The starting design is a 124-residue nanobody (VHH) directed at a thioredoxin family protein from Corynebacterium. The target sequence may cover just one domain of that protein.

Target: MKQVELMVRATCGSCERVAAQIAPVVEQCGAQLTLVDVDASPSLNAEFGDRVPVVVIDGEEFACWEVDNADLAEALSE

Starting design: QVQLQQSGGGLVQAGGSLRLSCAASGRAFSSYATGWFRQAPGKEREFVGGIARIGGSATYADSVRGRFTISRDDAKATVYLQMNSLKPEDTAVYYCATMQLEPKGGPAGVTVIWGQGTQVTVSS

Predicted structure:
């Protein structure tokens, strides 16, 4: 089961829109989605804070800002 | 448990308009964000657009941009999809989907809650 993390900030409208776009695809592919607030950790803020939203699959960055659902589904099927 | 009740679909001529509604019932923690999806016969379900909780801004798939508008009414716990300039290729079952976050510290799990689906048929 692949683990999908969406790196977000609490006051980020684009993060919410991307979550709405990808969450059903992640569910359909049998993966798990979690939202990770980058401001909860100085290291996460340093790595991702200027680039949210960021999609991370099994610890590897997949995309930031915009996501293509077909590409995401293909990546989760591998 | 939150449930989503959809309404507003039907049959319409090409060039026409419809407004779909997606109403949440039951009391739960706030929905994080809401998306609209559609599935035509024999095709994969595709993203139509979504609306943020923060600021109420929306994003749209390229195929519907400029023709569809998503809005929300927080007092009614309802999200709307206004569909204008409808084309036969817009014919599909339309679904709303909302995200609930599991209450916990640190990373939050996401649960997707689906509406029951609404048929939209656009005739030429």
């Amino acid at each position: 089961m692949k683990q999908v993390e969406l790196m977000v900030r609490a006051t980020c409208g684009s993060c919410e829109r991307v979550a709405a776009q990808i969450a059903p695809v992640v569910e359909q592919c049998g993966a798990q989605l979690t939202l990770v607030d980058v401001d909860a950790s100085p290291s996460l803020n340093a790595e991702f804070g200027d680039r949210v939203p960021v999609v991370v699959i099994d610890g590897e960055e997949f995309a930031c800002w915009e996501v293509d659902n077909a590409d995401l589904a293909e990546a989760l099927s591998e | 448990q939150v449930q989503l009740q959809q309404s507003g679909g039907g049959l319409v001529q090409a060039g026409g308009s419809l407004r779909l509604s997606c109403a949440a019932s039951g009391r739960a923690f706030s929905s994080y964000a809401t998306g609209w999806f559609r599935q035509a016969p024999g095709k994969e379900r595709e993203f139509v657009g979504g609306i943020a909780r923060i600021g109420g801004s929306a994003t749209y798939a390229d195929s519907v941009r400029g023709r569809f508008t998503i809005s929300r009414d927080d007092a009614k716990a309802t999200v709307y999809l206004q569909m204008n300039s409808l084309k036969p290729e817009d014919t599909a079952v339309y679904y709303c989907a909302t995200m609930q976050l599991e209450p916990k510290g640190g990373p939050a799990g996401v649960t997707v809650i689906w509406g029951q689906g609404t048929q939209v048929t656009v005739s030429s």

All structures and effects on binding described here come from structure prediction, with no laboratory measurement behind them. Residues are numbered sequentially along each chain, not by an antibody scheme.

The nanobody sits across a helical stretch of the target and a neighbouring strand. Binder residues Tyr32 and Ala33 in CDR1 and Ala52, Arg53 and Ile54 in CDR2 gather around target Glu16, while binder Ser57 and Thr59 meet target Arg17. Framework residues Phe37, Phe47 and Trp114 cover the target's Gln21, Pro24 and Glu27. CDR3 lies against the helix through Met99 and Val112, and runs beside the strand, where the backbones of binder Ala108 and Val110 hydrogen-bond to those of target Leu35 and Leu33.

Each variant is made from the parent, meaning the best design so far, and is compared with it.

In the model, p.Tyr32Asn + p.Gly35Ala + p.Gly50Asn + p.Leu101Ala renders the binder far less sticky toward the target. The variant cannot be placed with confidence, so its contacts are unknown. In the parent, binder Tyr32 rests on target Glu16, Ala19 and Leu35, and binder Leu101 also covers Leu35. The two glycines just graze target Ala20 and Arg17. Stripping away nonpolar cover while adding bulk at the glycines could be costly, but no single mutation can be blamed.

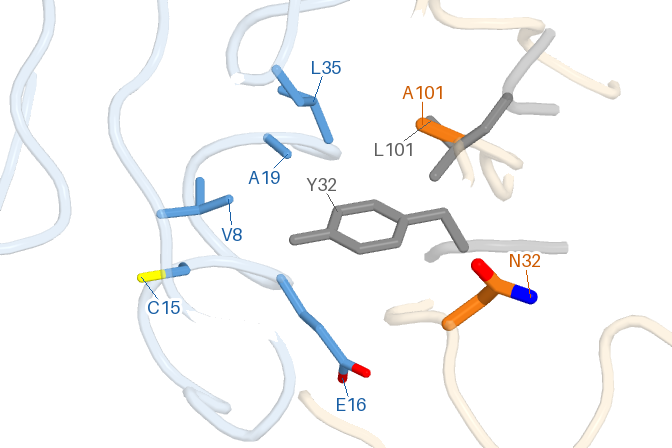
p.Tyr32Asn and p.Leu101Ala near target Glu16, Ala19 and Leu35, with old side chains in gray, new ones in orange and target residues in blue. Each close-up shows one of several predicted models, with close polar atoms joined by dashes; some don't hold up in repeat predictions, and the text doesn't count them.

The p.Thr34Met + p.Ile54Arg + p.Ala58Thr + p.Ala108Ser change is predicted to hurt binding badly. Again no reliable pose emerges. Binder Ile54 normally packs against target Thr11 and Glu16, a spot that may not suit a long, charged arginine. Binder Thr34 and Ala58 make only faint contact, and Ala108 bonds through its backbone. Their shares in the loss cannot be separated here.

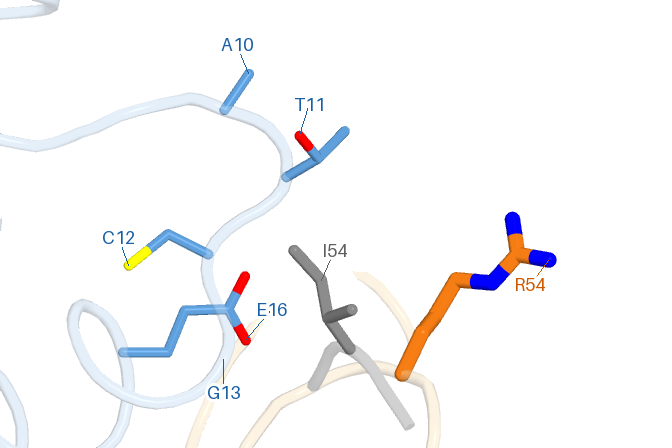
p.Ile54Arg overlaid on the parent's pose, beside target Thr11, Gly13 and Glu16.

Per the prediction, p.Tyr32Asp + p.Ala52Asp + p.Thr59Ile + p.Pro107Tyr appears to compromise binding severely. The model finds no convincing placement. Binder Tyr32 and Ala52 both touch target Glu16 in the parent, so aspartates there would plausibly be repelled by it. The mutations also disturb binder Thr59 on target Arg17 and binder Pro107 on target Val36, leaving the cause open. The starting design remains the parent.

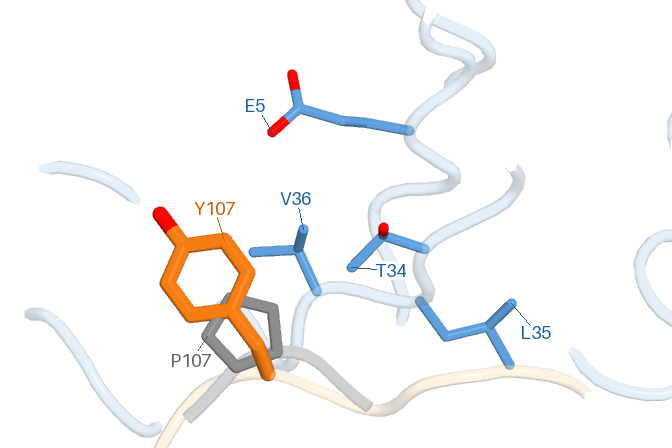
p.Pro107Tyr with target Glu5, Thr34, Leu35 and Val36.

On its own, p.Ala108Ser leaves the binder about as sticky as the parent in the model. This CDR3 residue keeps its backbone hydrogen bond to target Leu35, which either amino acid can make. The added hydroxyl finds no partner on the target, and the mutation is not kept.

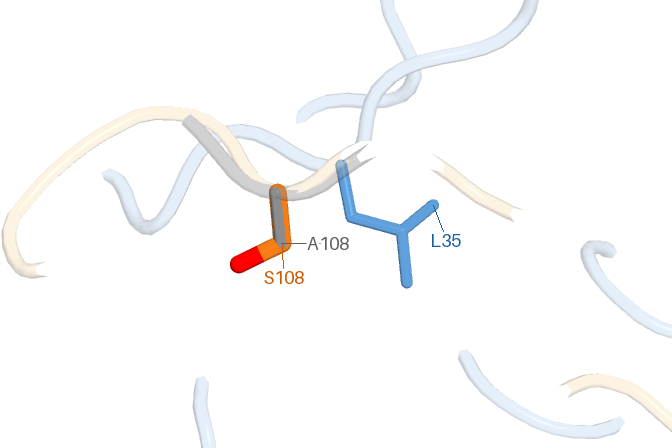
p.Ala108Ser beside target Leu35.

The p.Pro103Tyr change is predicted to help binding. Neither proline nor tyrosine at this CDR3 position touches the target consistently, so the contacts do not explain the gain. Removing proline's backbone restraint may let the loop settle more favorably. This variant becomes the parent.

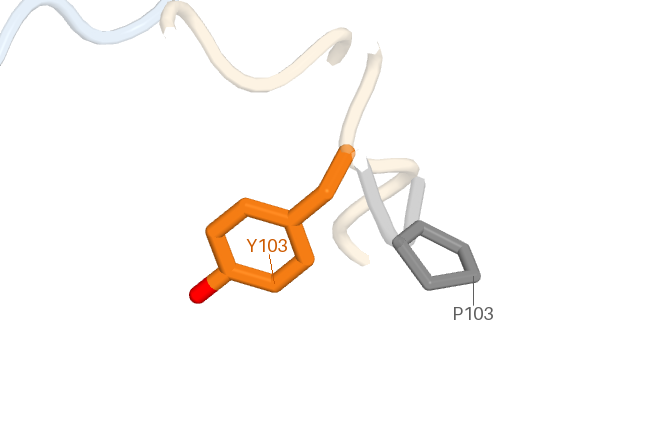
p.Pro103Tyr, with no target residue close enough to be drawn.

As computed, p.Gly50Trp appears to compromise binding severely. Binder Gly50, in CDR2, only brushes target Arg17, and the tryptophan variant has no dependable pose. Light contact at a glycine need not mean spare room: a large ring probably obstructs the approach of the target helix.

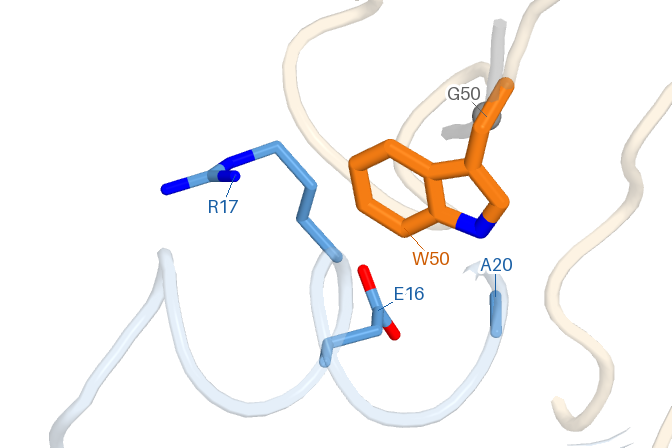
p.Gly50Trp with target Glu16, Arg17 and Ala20.

In the model, p.Met99Val renders the binder stickier toward the target. The CDR3 methionine packs against target Ala19, Ala20 and Ala23, whereas the shorter valine only skims them, and binder Ala33 now reaches Ala20. Alanines give a helix a low, flat face, and a compact side chain may let the binder seat better against it. Val99 joins Tyr103 in the parent.

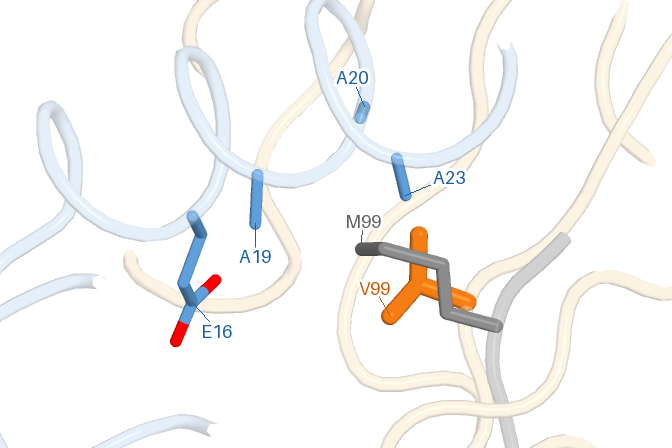
p.Met99Val facing target Glu16, Ala19, Ala20 and Ala23.

The p.Ala108Ser change, made on this new parent, is predicted to hurt binding badly. The backbone bond to target Leu35 is intact, and the contacts offer no explanation. The same mutation was neutral before Tyr103 and Val99 came in, so its effect seems to depend on the rest of CDR3. It is not adopted.

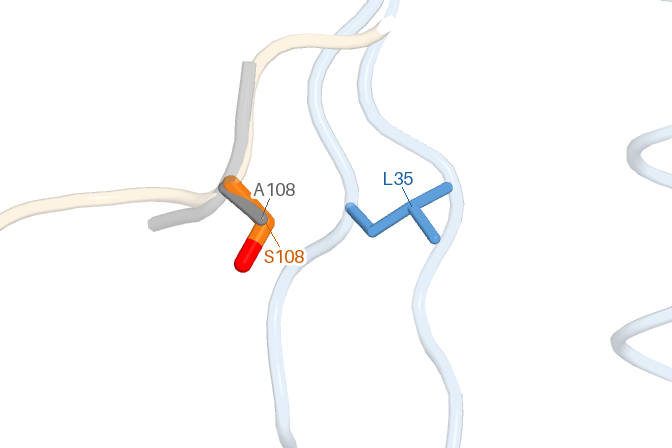
p.Ala108Ser next to target Leu35.

Per the prediction, p.Pro107Arg appears to be roughly neutral. The proline touches only target Val36. Arginine keeps that contact, adds target Thr34 and forms a salt bridge with target Glu5, while binder Gly106 gains a backbone hydrogen bond with target Asp37. The cost of desolvating and ordering a flexible, charged side chain may cancel these additions. The parent stays as it is.

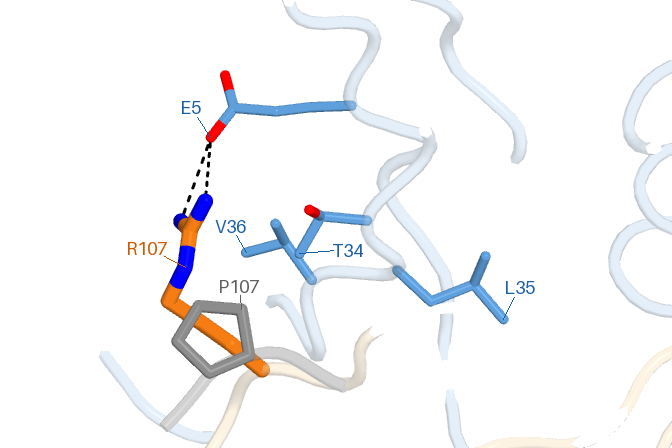
p.Pro107Arg with target Glu5, Thr34, Leu35 and Val36.

In the model, p.Val112Ile renders the binder much less sticky. Both side chains lie on target Ala23, Pro24 and Glu27, but with isoleucine, binder Val110 loses its backbone bond to target Leu33. A new hydrogen bond from binder Glu44 to target Gln28 does not compensate. The extra carbon may push this end of CDR3 away from the strand, so Val112 is retained.

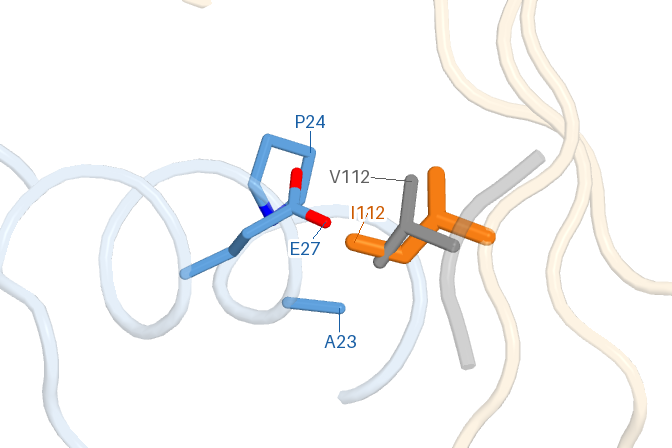
p.Val112Ile against target Ala23, Pro24 and Glu27.

The p.Arg53Tyr change is predicted to hurt binding substantially. This CDR2 position keeps its backbone hydrogen bond to target Glu16 but gives up the salt bridge. Binder Tyr32 also loses its packing on target Glu16, Ala19 and Leu35, and new contacts from binder Val99, Leu101 and Tyr103 do not make up for it. A bulky ring at position 53 may unseat Tyr32, which could matter more than the lost charge. The variant is dropped.

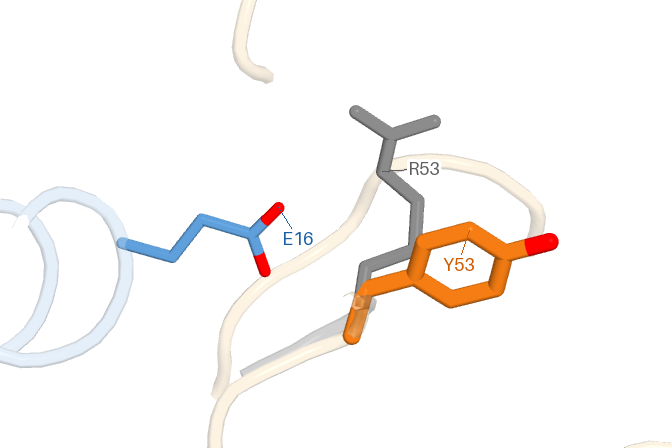
p.Arg53Tyr beside target Glu16.

As computed, p.Gly50Arg appears to compromise binding severely. No trustworthy pose is found. Arginine would put a positive charge close to target Arg17, but uncharged tryptophan fares badly here too, so lack of space is the simpler inference. The binder keeps Gly50.

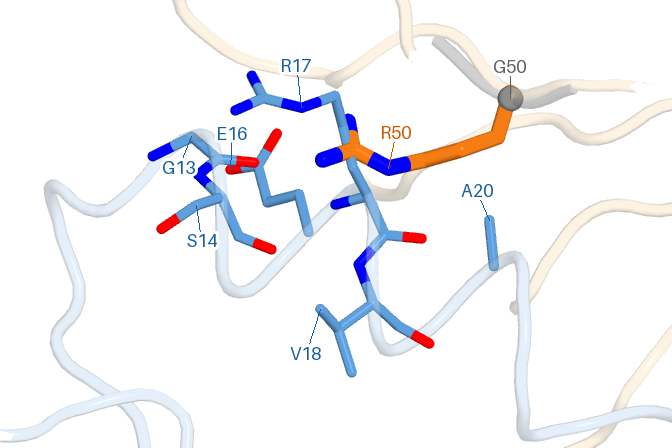
p.Gly50Arg overlaid on the parent's pose, near target Glu16, Arg17 and Ala20.

In the model, p.Leu101Phe renders the binder far less sticky. The CDR3 phenylalanine still packs on target Leu35, and binder Val99 gains packing on target Ala20, so no lost contact accounts for the drop. A flat, rigid ring may fit this nonpolar patch less well than leucine, which stays in the parent.

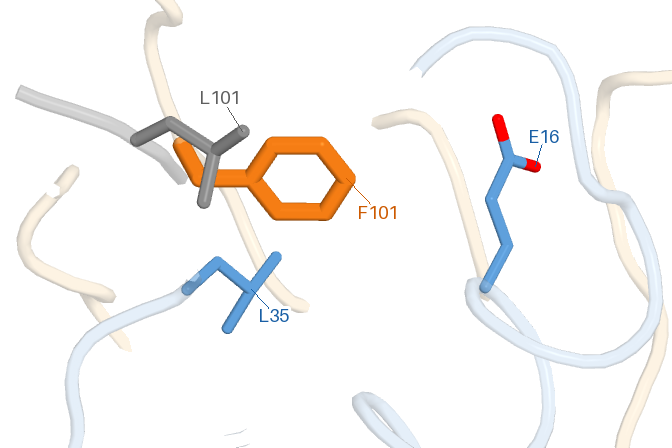
p.Leu101Phe with target Glu16 and Leu35.

The p.Arg53Ser + p.Pro107Arg + p.Ala108Ser + p.Gly109Pro change is predicted to help binding. Binder Ser53 keeps the backbone bond to target Glu16 and replaces the salt bridge with a hydrogen bond. Binder Arg107 again pairs with target Glu5 and packs on target Thr34 and Val36, and Ser108 holds the backbone bond to target Leu35. Binder Pro109 lightly touches target Gln32 as well as the Leu33 and Thr34 that glycine grazed. Elsewhere, binder Tyr103 now packs on target Leu35 and binder Gly106 bonds to the backbone of target Asp37. Binder Ala33 loses target Ala20, and binder Ile54 loses its backbone bond to target Glu16.

Proline may stiffen CDR3 in a shape that suits the strand, but the gain cannot be assigned to any one mutation. Neither Arg107 nor Ser108 helped when tried alone. All four pass into the parent together.

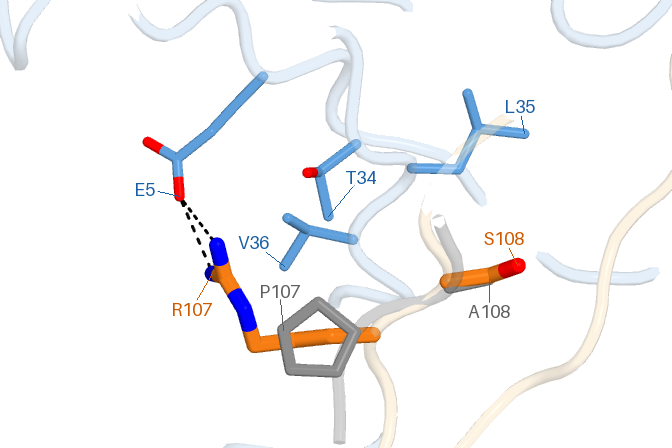
p.Pro107Arg and p.Ala108Ser along target Glu5, Thr34, Leu35 and Val36.

Per the prediction, p.Ile54Asn appears to compromise binding severely. The CDR2 isoleucine packs on target Thr11 and Glu16, while asparagine leaves Thr11 and hardly reaches Glu16. Binder Ser57 also trades its hydrogen bond with target Arg17 for one involving the backbone. A smaller, polar side chain seems unable to replace the nonpolar packing, and Ile54 is kept.

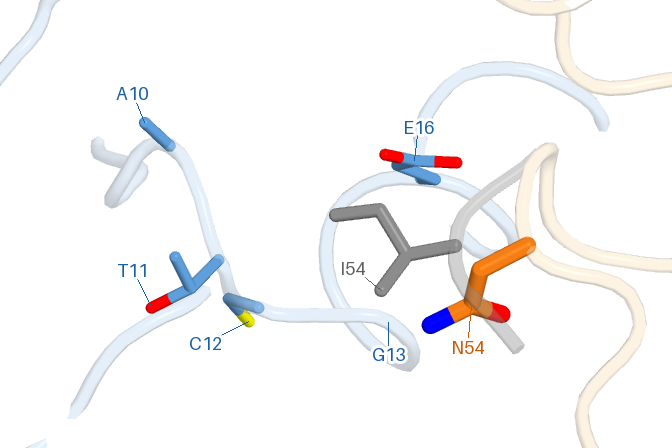
p.Ile54Asn near target Thr11, Gly13 and Glu16.

In the model, p.Thr34Ala + p.Ser53Phe + p.Ile54Leu + p.Ser108Gly renders the binder much less sticky. Binder Phe53 makes no lasting contact where serine bonded to target Glu16, and Leu54 merely brushes target Gly13. Binder Tyr32 and Ala52 come off Glu16 too, and Tyr32 leaves target Leu35. Binder Ala34 and Gly108 keep their predecessors' contacts, while Val99 and Tyr103 pick up target Ala19 and Asp37. The losses centre on Glu16, which suggests the CDR2 mutations are responsible, though neither is tested alone. The parent is unchanged.

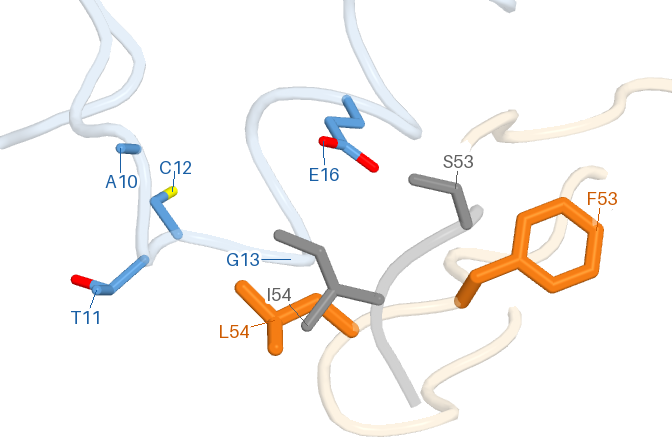
p.Ile54Leu and p.Ser53Phe with target Thr11, Gly13 and Glu16.

The p.Thr34Met change is predicted to hurt binding. Binder Thr34, in CDR1, only grazes target Ala20, and methionine makes no persistent contact. Binder Ala52 loses its packing on target Glu16, as does binder Tyr103 on target Leu35. The effect is probably indirect, with the longer side chain shifting nearby loops. Threonine is retained.

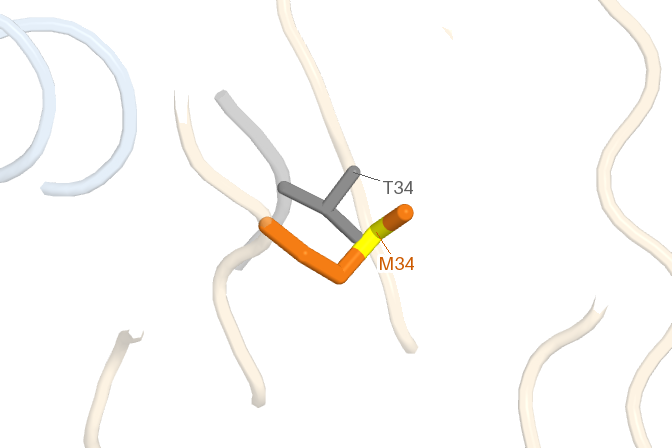
p.Thr34Met, with no target residue near enough to be shown.

As computed, p.Ala58Thr appears to compromise binding. Both residues at this CDR2 position just touch target Arg17, so the contacts leave the decline unexplained. The mutation is not carried forward.

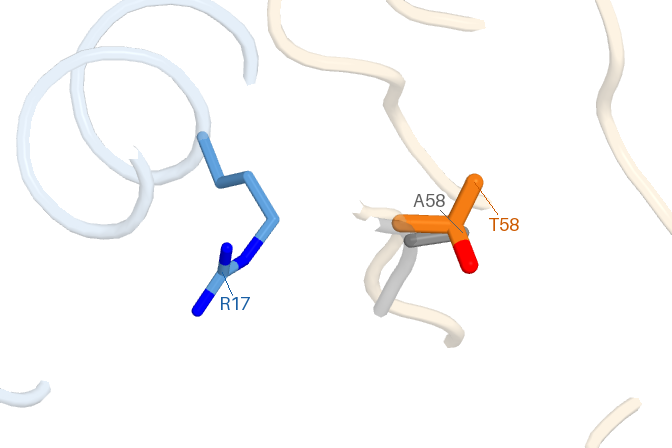
p.Ala58Thr beside target Arg17.

The best design overall is p.Arg53Ser + p.Met99Val + p.Pro103Tyr + p.Pro107Arg + p.Ala108Ser + p.Gly109Pro. It is predicted to bind far better than the starting design, and its interface is modelled with confidence.

Final design: QVQLQQSGGGLVQAGGSLRLSCAASGRAFSSYATGWFRQAPGKEREFVGGIASIGGSATYADSVRGRFTISRDDAKATVYLQMNSLKPEDTAVYYCATVQLEYKGGRSPVTVIWGQGTQVTVSS

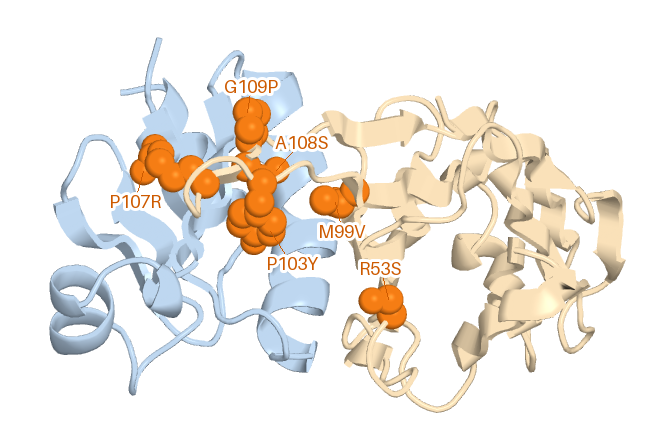
The whole final complex, with the target in pale blue, the binder in pale orange and the side chains that differ from the start as orange spheres.

The predictions favor a binder that encloses target Glu16 while pairing with the nearby strand. Around Glu16, they favor aromatic Tyr32, small Ala33 and Ala52, nonpolar Ile54 and a hydrogen-bonding residue at position 53, where the best design has serine. Binder Ser57 and Thr59 meet target Arg17, and framework Phe37, Phe47 and Trp114 cover the helix from target Gln21 to Glu27. Opposite the helix's alanines, compact valines are preferred at binder positions 99 and 112.

Along the strand, the favored arrangement has backbone bonds from binder positions 106, 108 and 110 to target Asp37, Leu35 and Leu33, with binder Leu101, Tyr103 and Val110 covering Leu35. Binder Arg107, which reaches target Glu5, is favored only in combination with Ser53, Ser108 and Pro109.

The predictions disfavor large side chains at binder position 50, aromatic rings at 53 and 101, asparagine at 54, and extra bulk at 34, 58 and 112. Acidic residues facing target Glu16 also look unwise, although they were tried only alongside other mutations.